# Refining a minibinder against a Panacea domain-containing protein

Our target is a Panacea domain-containing protein from Eikenella: MNDLAYVMAYFCKNYPHKNEISNARLTKMVYLADLFSIETRNIPITKIRWYFDNYGPYVDSIKNEAENNSIFKAIDDETIYGTPKLQIKLADNSLNLSNQSRDYDYILDKVIQETKHLNWNDFIRYVYNTNPVKQGHRYSYLNLNSAENHSKP

We start from this binder: QEEIDPDKEKEEIIKWAKEQGGKKSDEEMKEYSKNNPSAFSIFELDAGSTEDDLVKVIRKIIKQ

Nothing here has been measured; every structure and every change in binding is a computed prediction.

## The third helix and its neighbours

We begin with D7L/F40W/A47P. Asp7, in the binder's first helix, hydrogen-bonds to target Asn121 and forms a salt bridge with Arg125, though it sits near the like-charged Asp122. Binder Phe40, in the third helix, rests on target Asn54 and Tyr55, and Ala47, in the following loop, touches target Tyr58.

So, this variant versus the baseline, our starting design: predicted binding is about the same, and the baseline stays. Leu7 simply leans on target Arg125, Trp40 keeps the same partners, and Pro47 adds target Tyr55. Gains and losses may cancel.

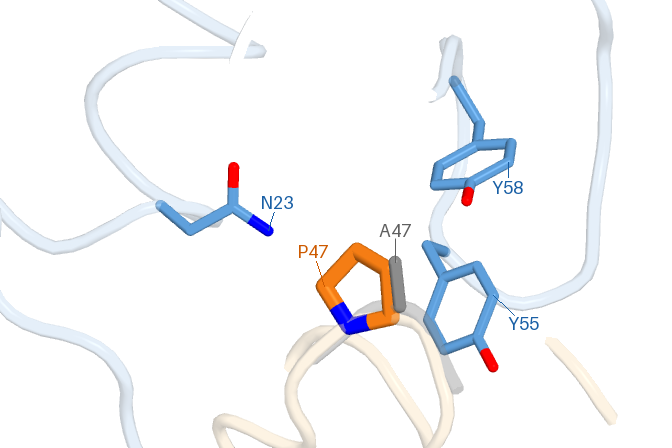
A47P beside target Asn23, Tyr55 and Tyr58, with the old side chain gray, the new one orange and target residues blue. Throughout, dashed lines are the polar contacts of just the one model drawn; the text counts only contacts that most of the models share.

Next comes P6Q/I42G/D46T. Binder Pro6 lies against target Asn121, Ile124 and Arg125, Ile42 grazes target Trp120 and Asn121, and Asp46 hydrogen-bonds to target Asn23. If we apply these substitutions, predicted binding goes down sharply. No reliable bound structure emerges. Glycine may loosen the third helix, but we cannot separate the three effects.

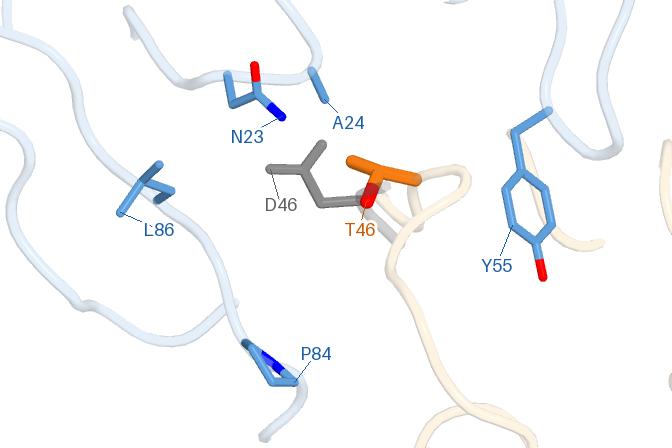
D46T near target Asn23, Ala24 and Leu86.

In P6L/E44Y/K56E, the same proline changes along with binder Glu44, a loop residue against target Trp120, and Lys56, which brushes target Thr83. With the binder so modified, its computed affinity falls steeply. Its placement is too uncertain for contacts to tell us why.

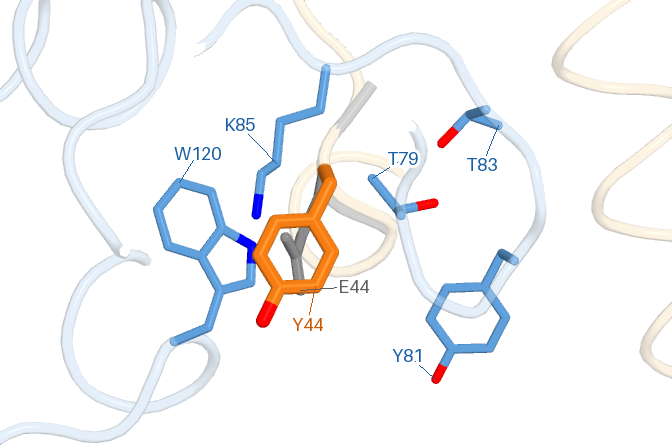
E44Y among target Tyr81, Lys85 and Trp120.

P6E/P37V/F40M again replaces Pro6, together with the third helix's Pro37, against target Arg138, and Phe40, over target Tyr55. The predicted change in binding: a large decrease. We have no dependable complex to inspect, though removing two prolines could cost useful backbone rigidity.

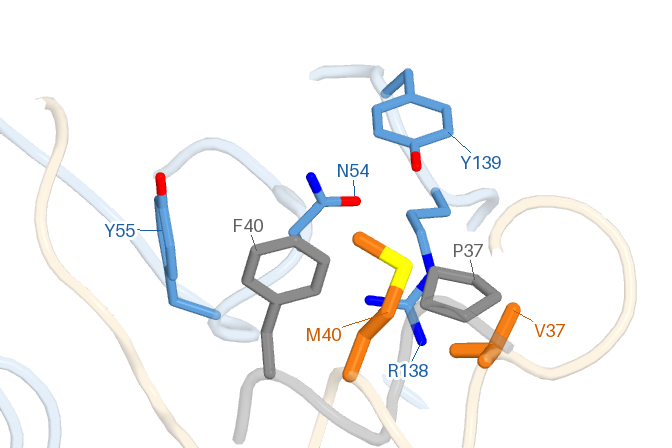
P37V/F40M laid onto the baseline's pose, near target Asn54, Tyr55 and Arg138.

Now consider D7E/P37S/S41A. Binder Asp7 and Pro37 meet target Arg125 and Arg138, respectively. The hydroxyl of binder Ser41 hydrogen-bonds to target Tyr128 and to the backbone of Asn54 and Tyr55.

Against the baseline, this variant is predicted to bind more weakly. Glu7 keeps the salt bridge, but Ser37 hardly reaches the target, and binder Gly48 loses its backbone bond to target Tyr55. Ala41 still fits but cannot make the hydroxyl's bonds, a plausible part of the loss.

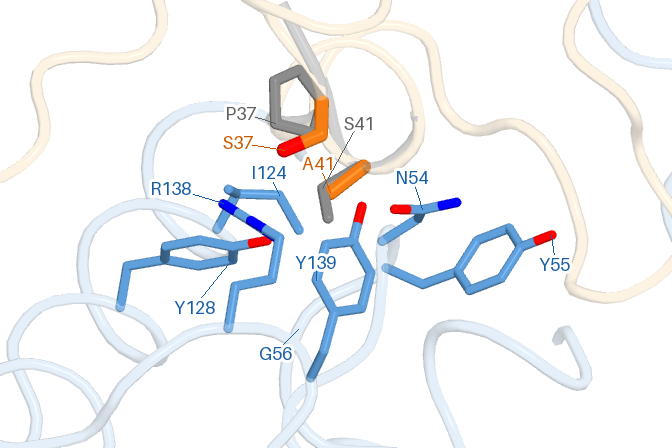
S41A/P37S with target Asn54, Tyr55, Tyr128 and Arg138.

Q1H/I42E changes two lightly engaged binder residues: Gln1, near target Lys134, and Ile42, near target Trp120. If we make both substitutions, binding is expected to drop a long way. No clear binding mode remains. Perhaps a charge is unwelcome where isoleucine sits, but such faint contacts don't explain the result.

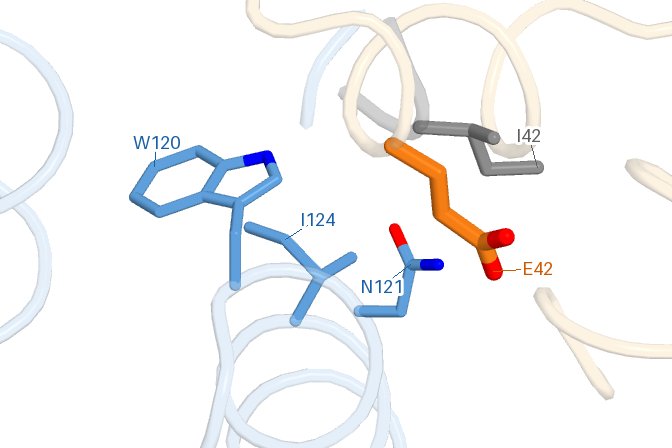
I42E beside target Trp120, Asn121 and Ile124.

## The amino terminus and the loop after the third helix

Take E3W/F40Y. Binder Glu3 only skims target Asn129, while Phe40 lies on target Asn54 and Tyr55. Through these substitutions the modelled affinity rises, and this becomes our baseline.

Trp3 now settles against target Asn129, and Tyr40 keeps the old ring's partners. Elsewhere, binder Ile61 meets target Tyr81, while Ser49 loses a backbone bond to target Tyr55. The broad tryptophan surface may help, though either substitution could be responsible.

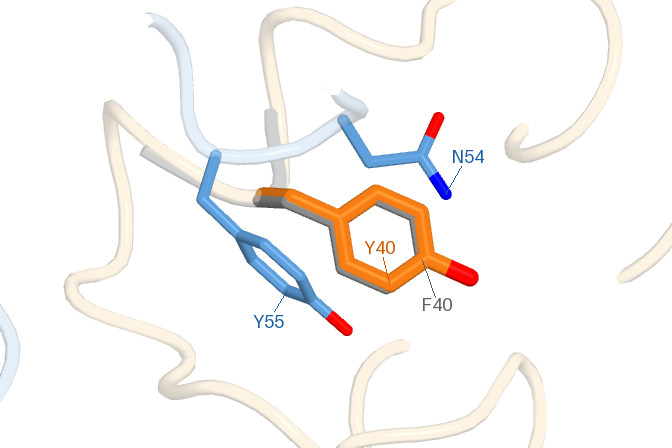
F40Y beside target Asn54 and Tyr55.

With S38Q/E44D, we lengthen binder Ser38, just within reach of target Arg138, and shorten Glu44, against target Trp120. The computed effect on binding: a large decrease.

Gln38 stays marginal, and Asp44 keeps target Trp120 while forming a salt bridge to Lys85. Binder Lys10 loses its hydrogen bond to target Tyr81, but the contacts hardly explain so large a drop. A salt bridge, we see, guarantees nothing.

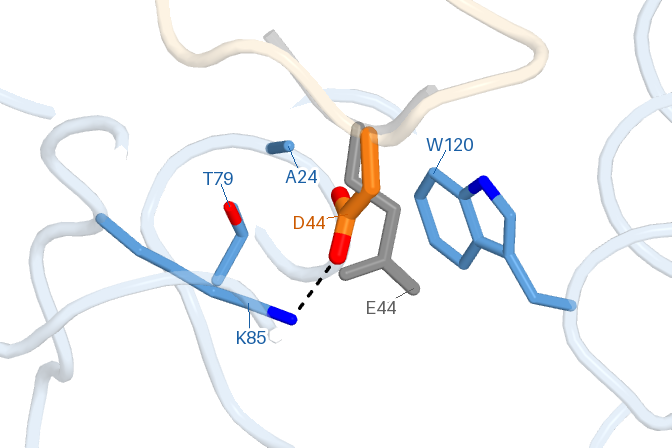
E44D with target Lys85 and Trp120.

On to E2D/P6L/D46E. Binder Glu2 has no lasting contact, Pro6 touches target Asn121 and Arg125, and Asp46 hydrogen-bonds to target Asn23. So, variant versus baseline: the variant is predicted to bind tighter, and we carry all three forward.

Asp2 just brushes target Lys134. Leu6 spreads over target Ile124, Arg125 and Tyr128, whose nonpolar parts should suit it. Glu46, one carbon longer, keeps its bond to target Asn23, touches Lys85 and hydrogen-bonds to the backbone of Leu86. These gains seem to outweigh losses such as binder Asp5's salt bridge to target Arg125. Notice that P6L fares differently here than alongside E44Y/K56E, so its company matters.

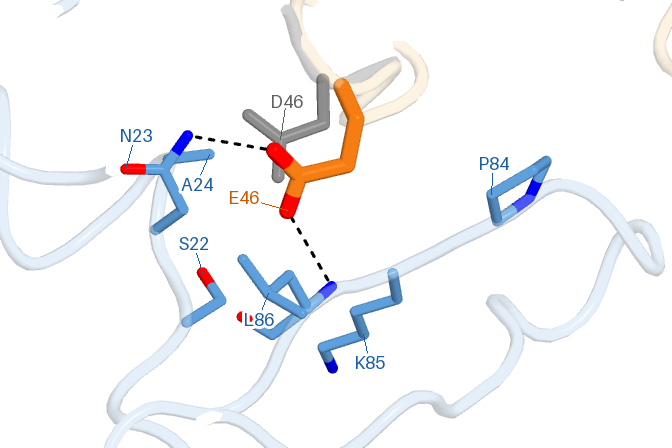
D46E with target Asn23, Lys85 and Leu86.

## The faces toward target Asn121, Tyr81 and Tyr55

K10F/K63E replaces two binder lysines: Lys10, in the first helix, hydrogen-bonds to target Asn121, while Lys63, in the fourth, has no steady partner. If we apply the pair, predicted binding goes far down.

Neither new residue engages the target, and binder Trp3 shifts from target Arg125 and Asn129 to Lys134. The lost hydrogen bond may matter, as may the binder's more negative charge.

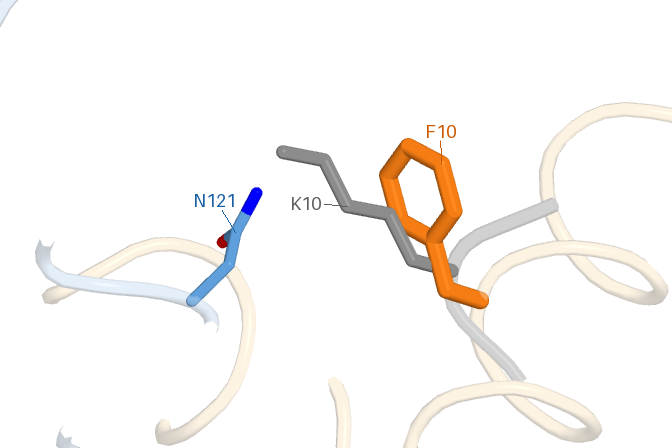
K10F near target Asn121.

Now L6Q/S41A/I42P. Binder Leu6 covers target Ile124 and Tyr128, Ser41 bonds to the target backbone from Asn54 to Gly56, and Ile42's backbone bonds to target Trp120. Modified this way, the binder's expected affinity falls sharply.

It finds no convincing position. Proline lacks a backbone amide hydrogen, alanine lacks the hydroxyl, and glutamine makes a nonpolar contact polar, so any of them could contribute.

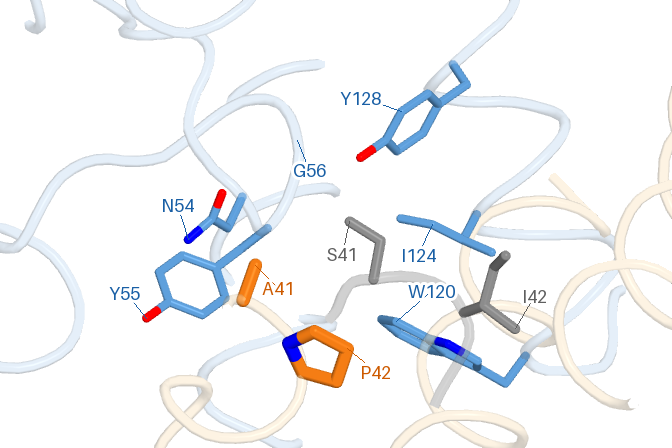
S41A/I42P laid onto the baseline's pose, with target Tyr55, Trp120 and Tyr128.

K10M/V57N alters binder Lys10, the partner of target Asn121, and Val57, which meets target Tyr81 from the fourth helix. The predicted change in binding: a steep decrease. The complex is left unresolved. Methionine cannot donate lysine's hydrogen bond, and asparagine probably suits an aromatic face less well than valine does.

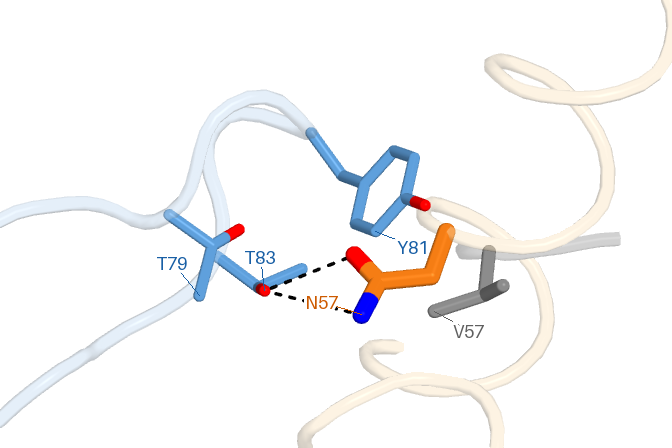
V57N near target Thr79, Tyr81 and Thr83.

In I42F/S49E/I61R, we change binder Ile42, backbone-bonded to target Trp120, plus Ser49 and Ile61, which lightly touch target Tyr55 and Tyr81, respectively. Compared with the baseline, the variant is computed to bind far more weakly. No trustworthy arrangement appears. All three side chains grow, so crowding is possible, but that is conjecture.

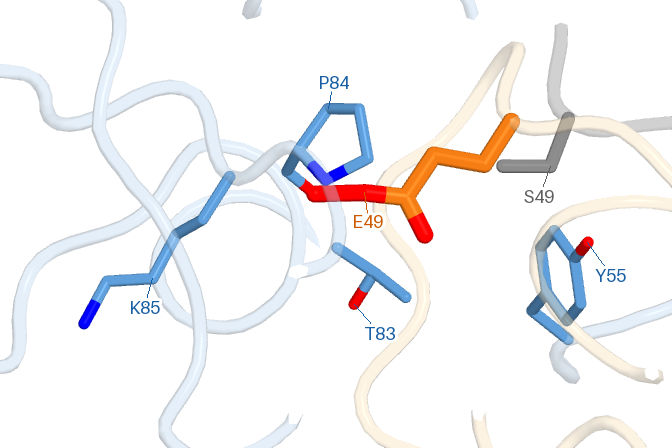
S49E near target Tyr55, Pro84 and Lys85.

What about K10L/A47M/V57L? Binder Lys10 bonds to target Asn121, Ala47 nestles against target Tyr55 and Tyr58, and Val57 meets target Tyr81. If these go in, modelled binding drops heavily. We get no reliable view of the new contacts. Leu10 cannot supply the side-chain hydrogen bond, and methionine may be too long for a spot that accommodates alanine or proline.

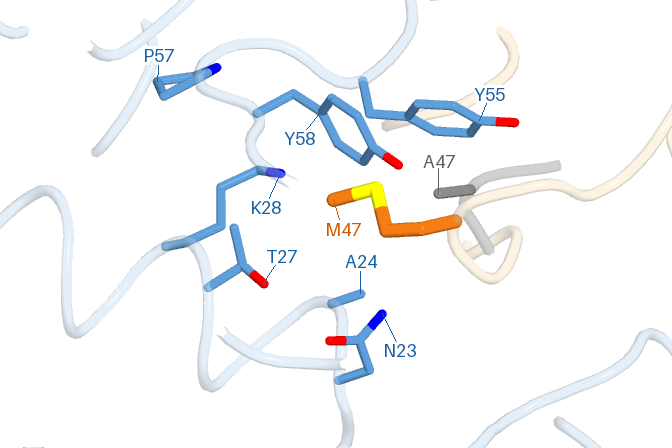
A47M among target Asn23, Tyr55 and Tyr58.

## The flanking loops and the helices between them

W3Y/Y40F/E46D keeps each residue in its chemical family. Binder Trp3 lies on target Arg125 and Asn129, Tyr40 on target Asn54 and Tyr55, and Glu46 spans target Asn23, Lys85 and Leu86. Through these substitutions, predicted affinity falls a long way.

Tyr3 has no steady contact, and neighbouring Ile4 loses its backbone bond to target Asn129. Phe40 keeps its partners, while Asp46 still makes hydrogen bonds but no longer rests against target Lys85 and Leu86. Reach at binder positions 3 and 46 therefore seems to matter.

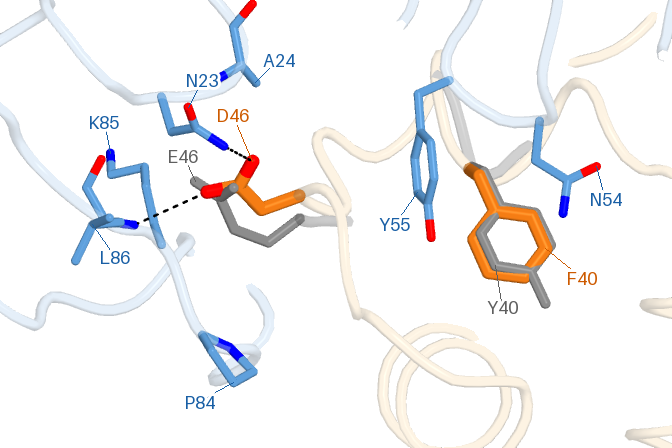
E46D/Y40F with target Asn23, Asn54, Tyr55 and Leu86.

Next is I4Q/K10H/L45S. Binder Ile4 contacts target Tyr128 and Lys134, Lys10 bonds to target Asn121, and Leu45 sits on target Thr83. The expected effect on binding: a large decrease. The bound geometry becomes uncertain. Making two nonpolar loop residues polar plausibly weakens their packing, though the histidine may share the blame.

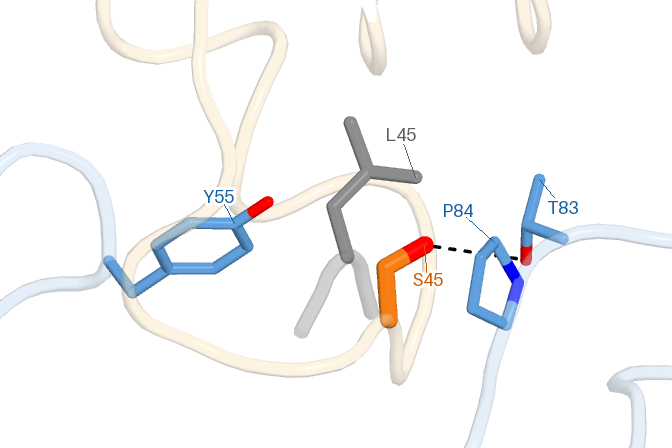
L45S beside target Tyr55, Thr83 and Pro84.

M29I/Y32F/S33L takes us to the binder's second helix, where none of the three residues has a steady target contact. So, against the baseline: this variant is predicted to bind tighter, and it becomes the new baseline.

The new side chains also stay off the target. Elsewhere, binder Ile4 gains target Phe52, Glu46 nestles against target Asn23, and Trp3 trades target Arg125 and Asn129 for Lys134. A more hydrophobic helix may support the binder's own fold, though the contacts cannot establish that.

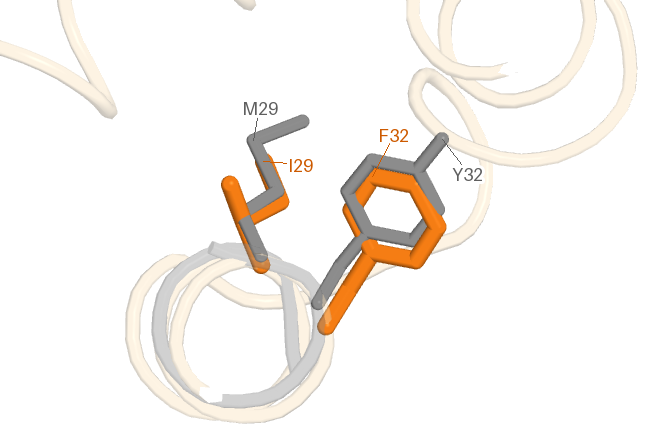
M29I/Y32F, with no target residue close enough to be drawn.

Consider Y40D/E44L. Binder Tyr40 covers target Asn54 and Tyr55, while Glu44 now pairs with target Lys85 and lies against Trp120. If we apply both, computed binding goes down sharply. No well-defined complex remains. Losing the ring's packing, the salt bridge or both is the likely cause.

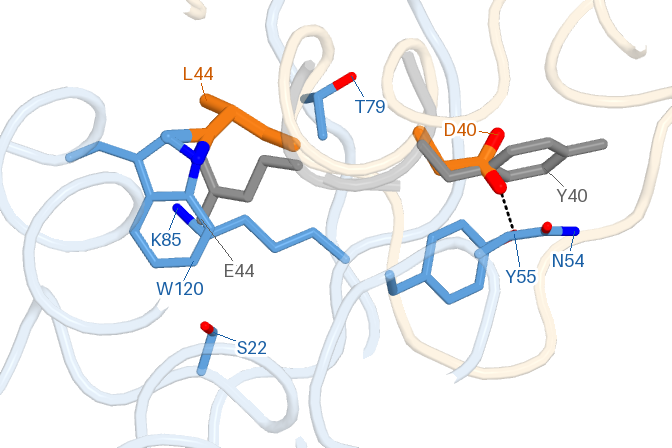
E44L/Y40D with target Asn54, Tyr55, Lys85 and Trp120.

## The whole interface

The best design carries E2D/E3W/P6L/M29I/Y32F/S33L/F40Y/D46E. It is predicted to bind far better than the start, with a confidently modelled interface.

Its sequence is: QDWIDLDKEKEEIIKWAKEQGGKKSDEEIKEFLKNNPSAYSIFELEAGSTEDDLVKVIRKIIKQ

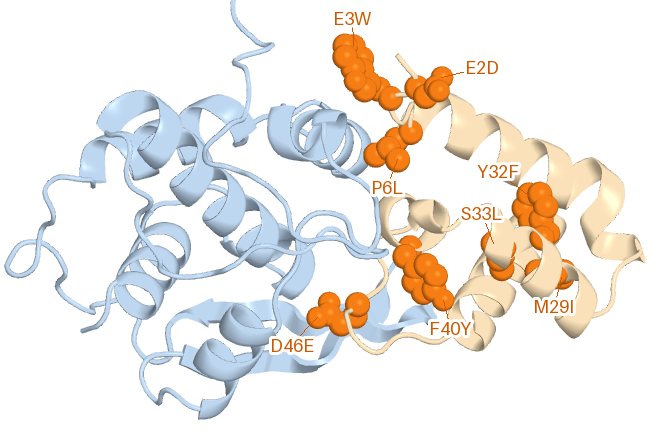
The final complex, with the target pale blue, the binder pale orange and side chains that differ from the start as orange spheres.

So what does this target want? Because substitutions always come in groups here, individual preferences are inferences. At the centre, the predictions favor a small hydroxyl at binder position 41, bonding to target Tyr128 and the backbone from Asn54 to Gly56, and an aromatic ring at 40, over target Tyr55.

In the binder's next loop, they favor glutamate at 44 for target Lys85 and Trp120, leucine at 45 for target Thr83, glutamate at 46 for target Asn23 and Leu86, and a compact residue at 47. Binder Phe43, Val57 and Lys60 supply packing for target Tyr81.

Near the amino terminus, they favor large nonpolar residues at 3, 4 and 6, along target Lys134, Phe52, Tyr128 and Ile124, and lysine at 10 for target Asn121. Away from the target, they favor a more hydrophobic second helix.

The predictions argue against removing the hydroxyl at 41 or the ring at 40, shortening the two glutamates, or making the nonpolar contacts polar. They also urge caution with binder Lys10, Pro37 and Ile42, since every variant that replaces one is predicted to bind more weakly.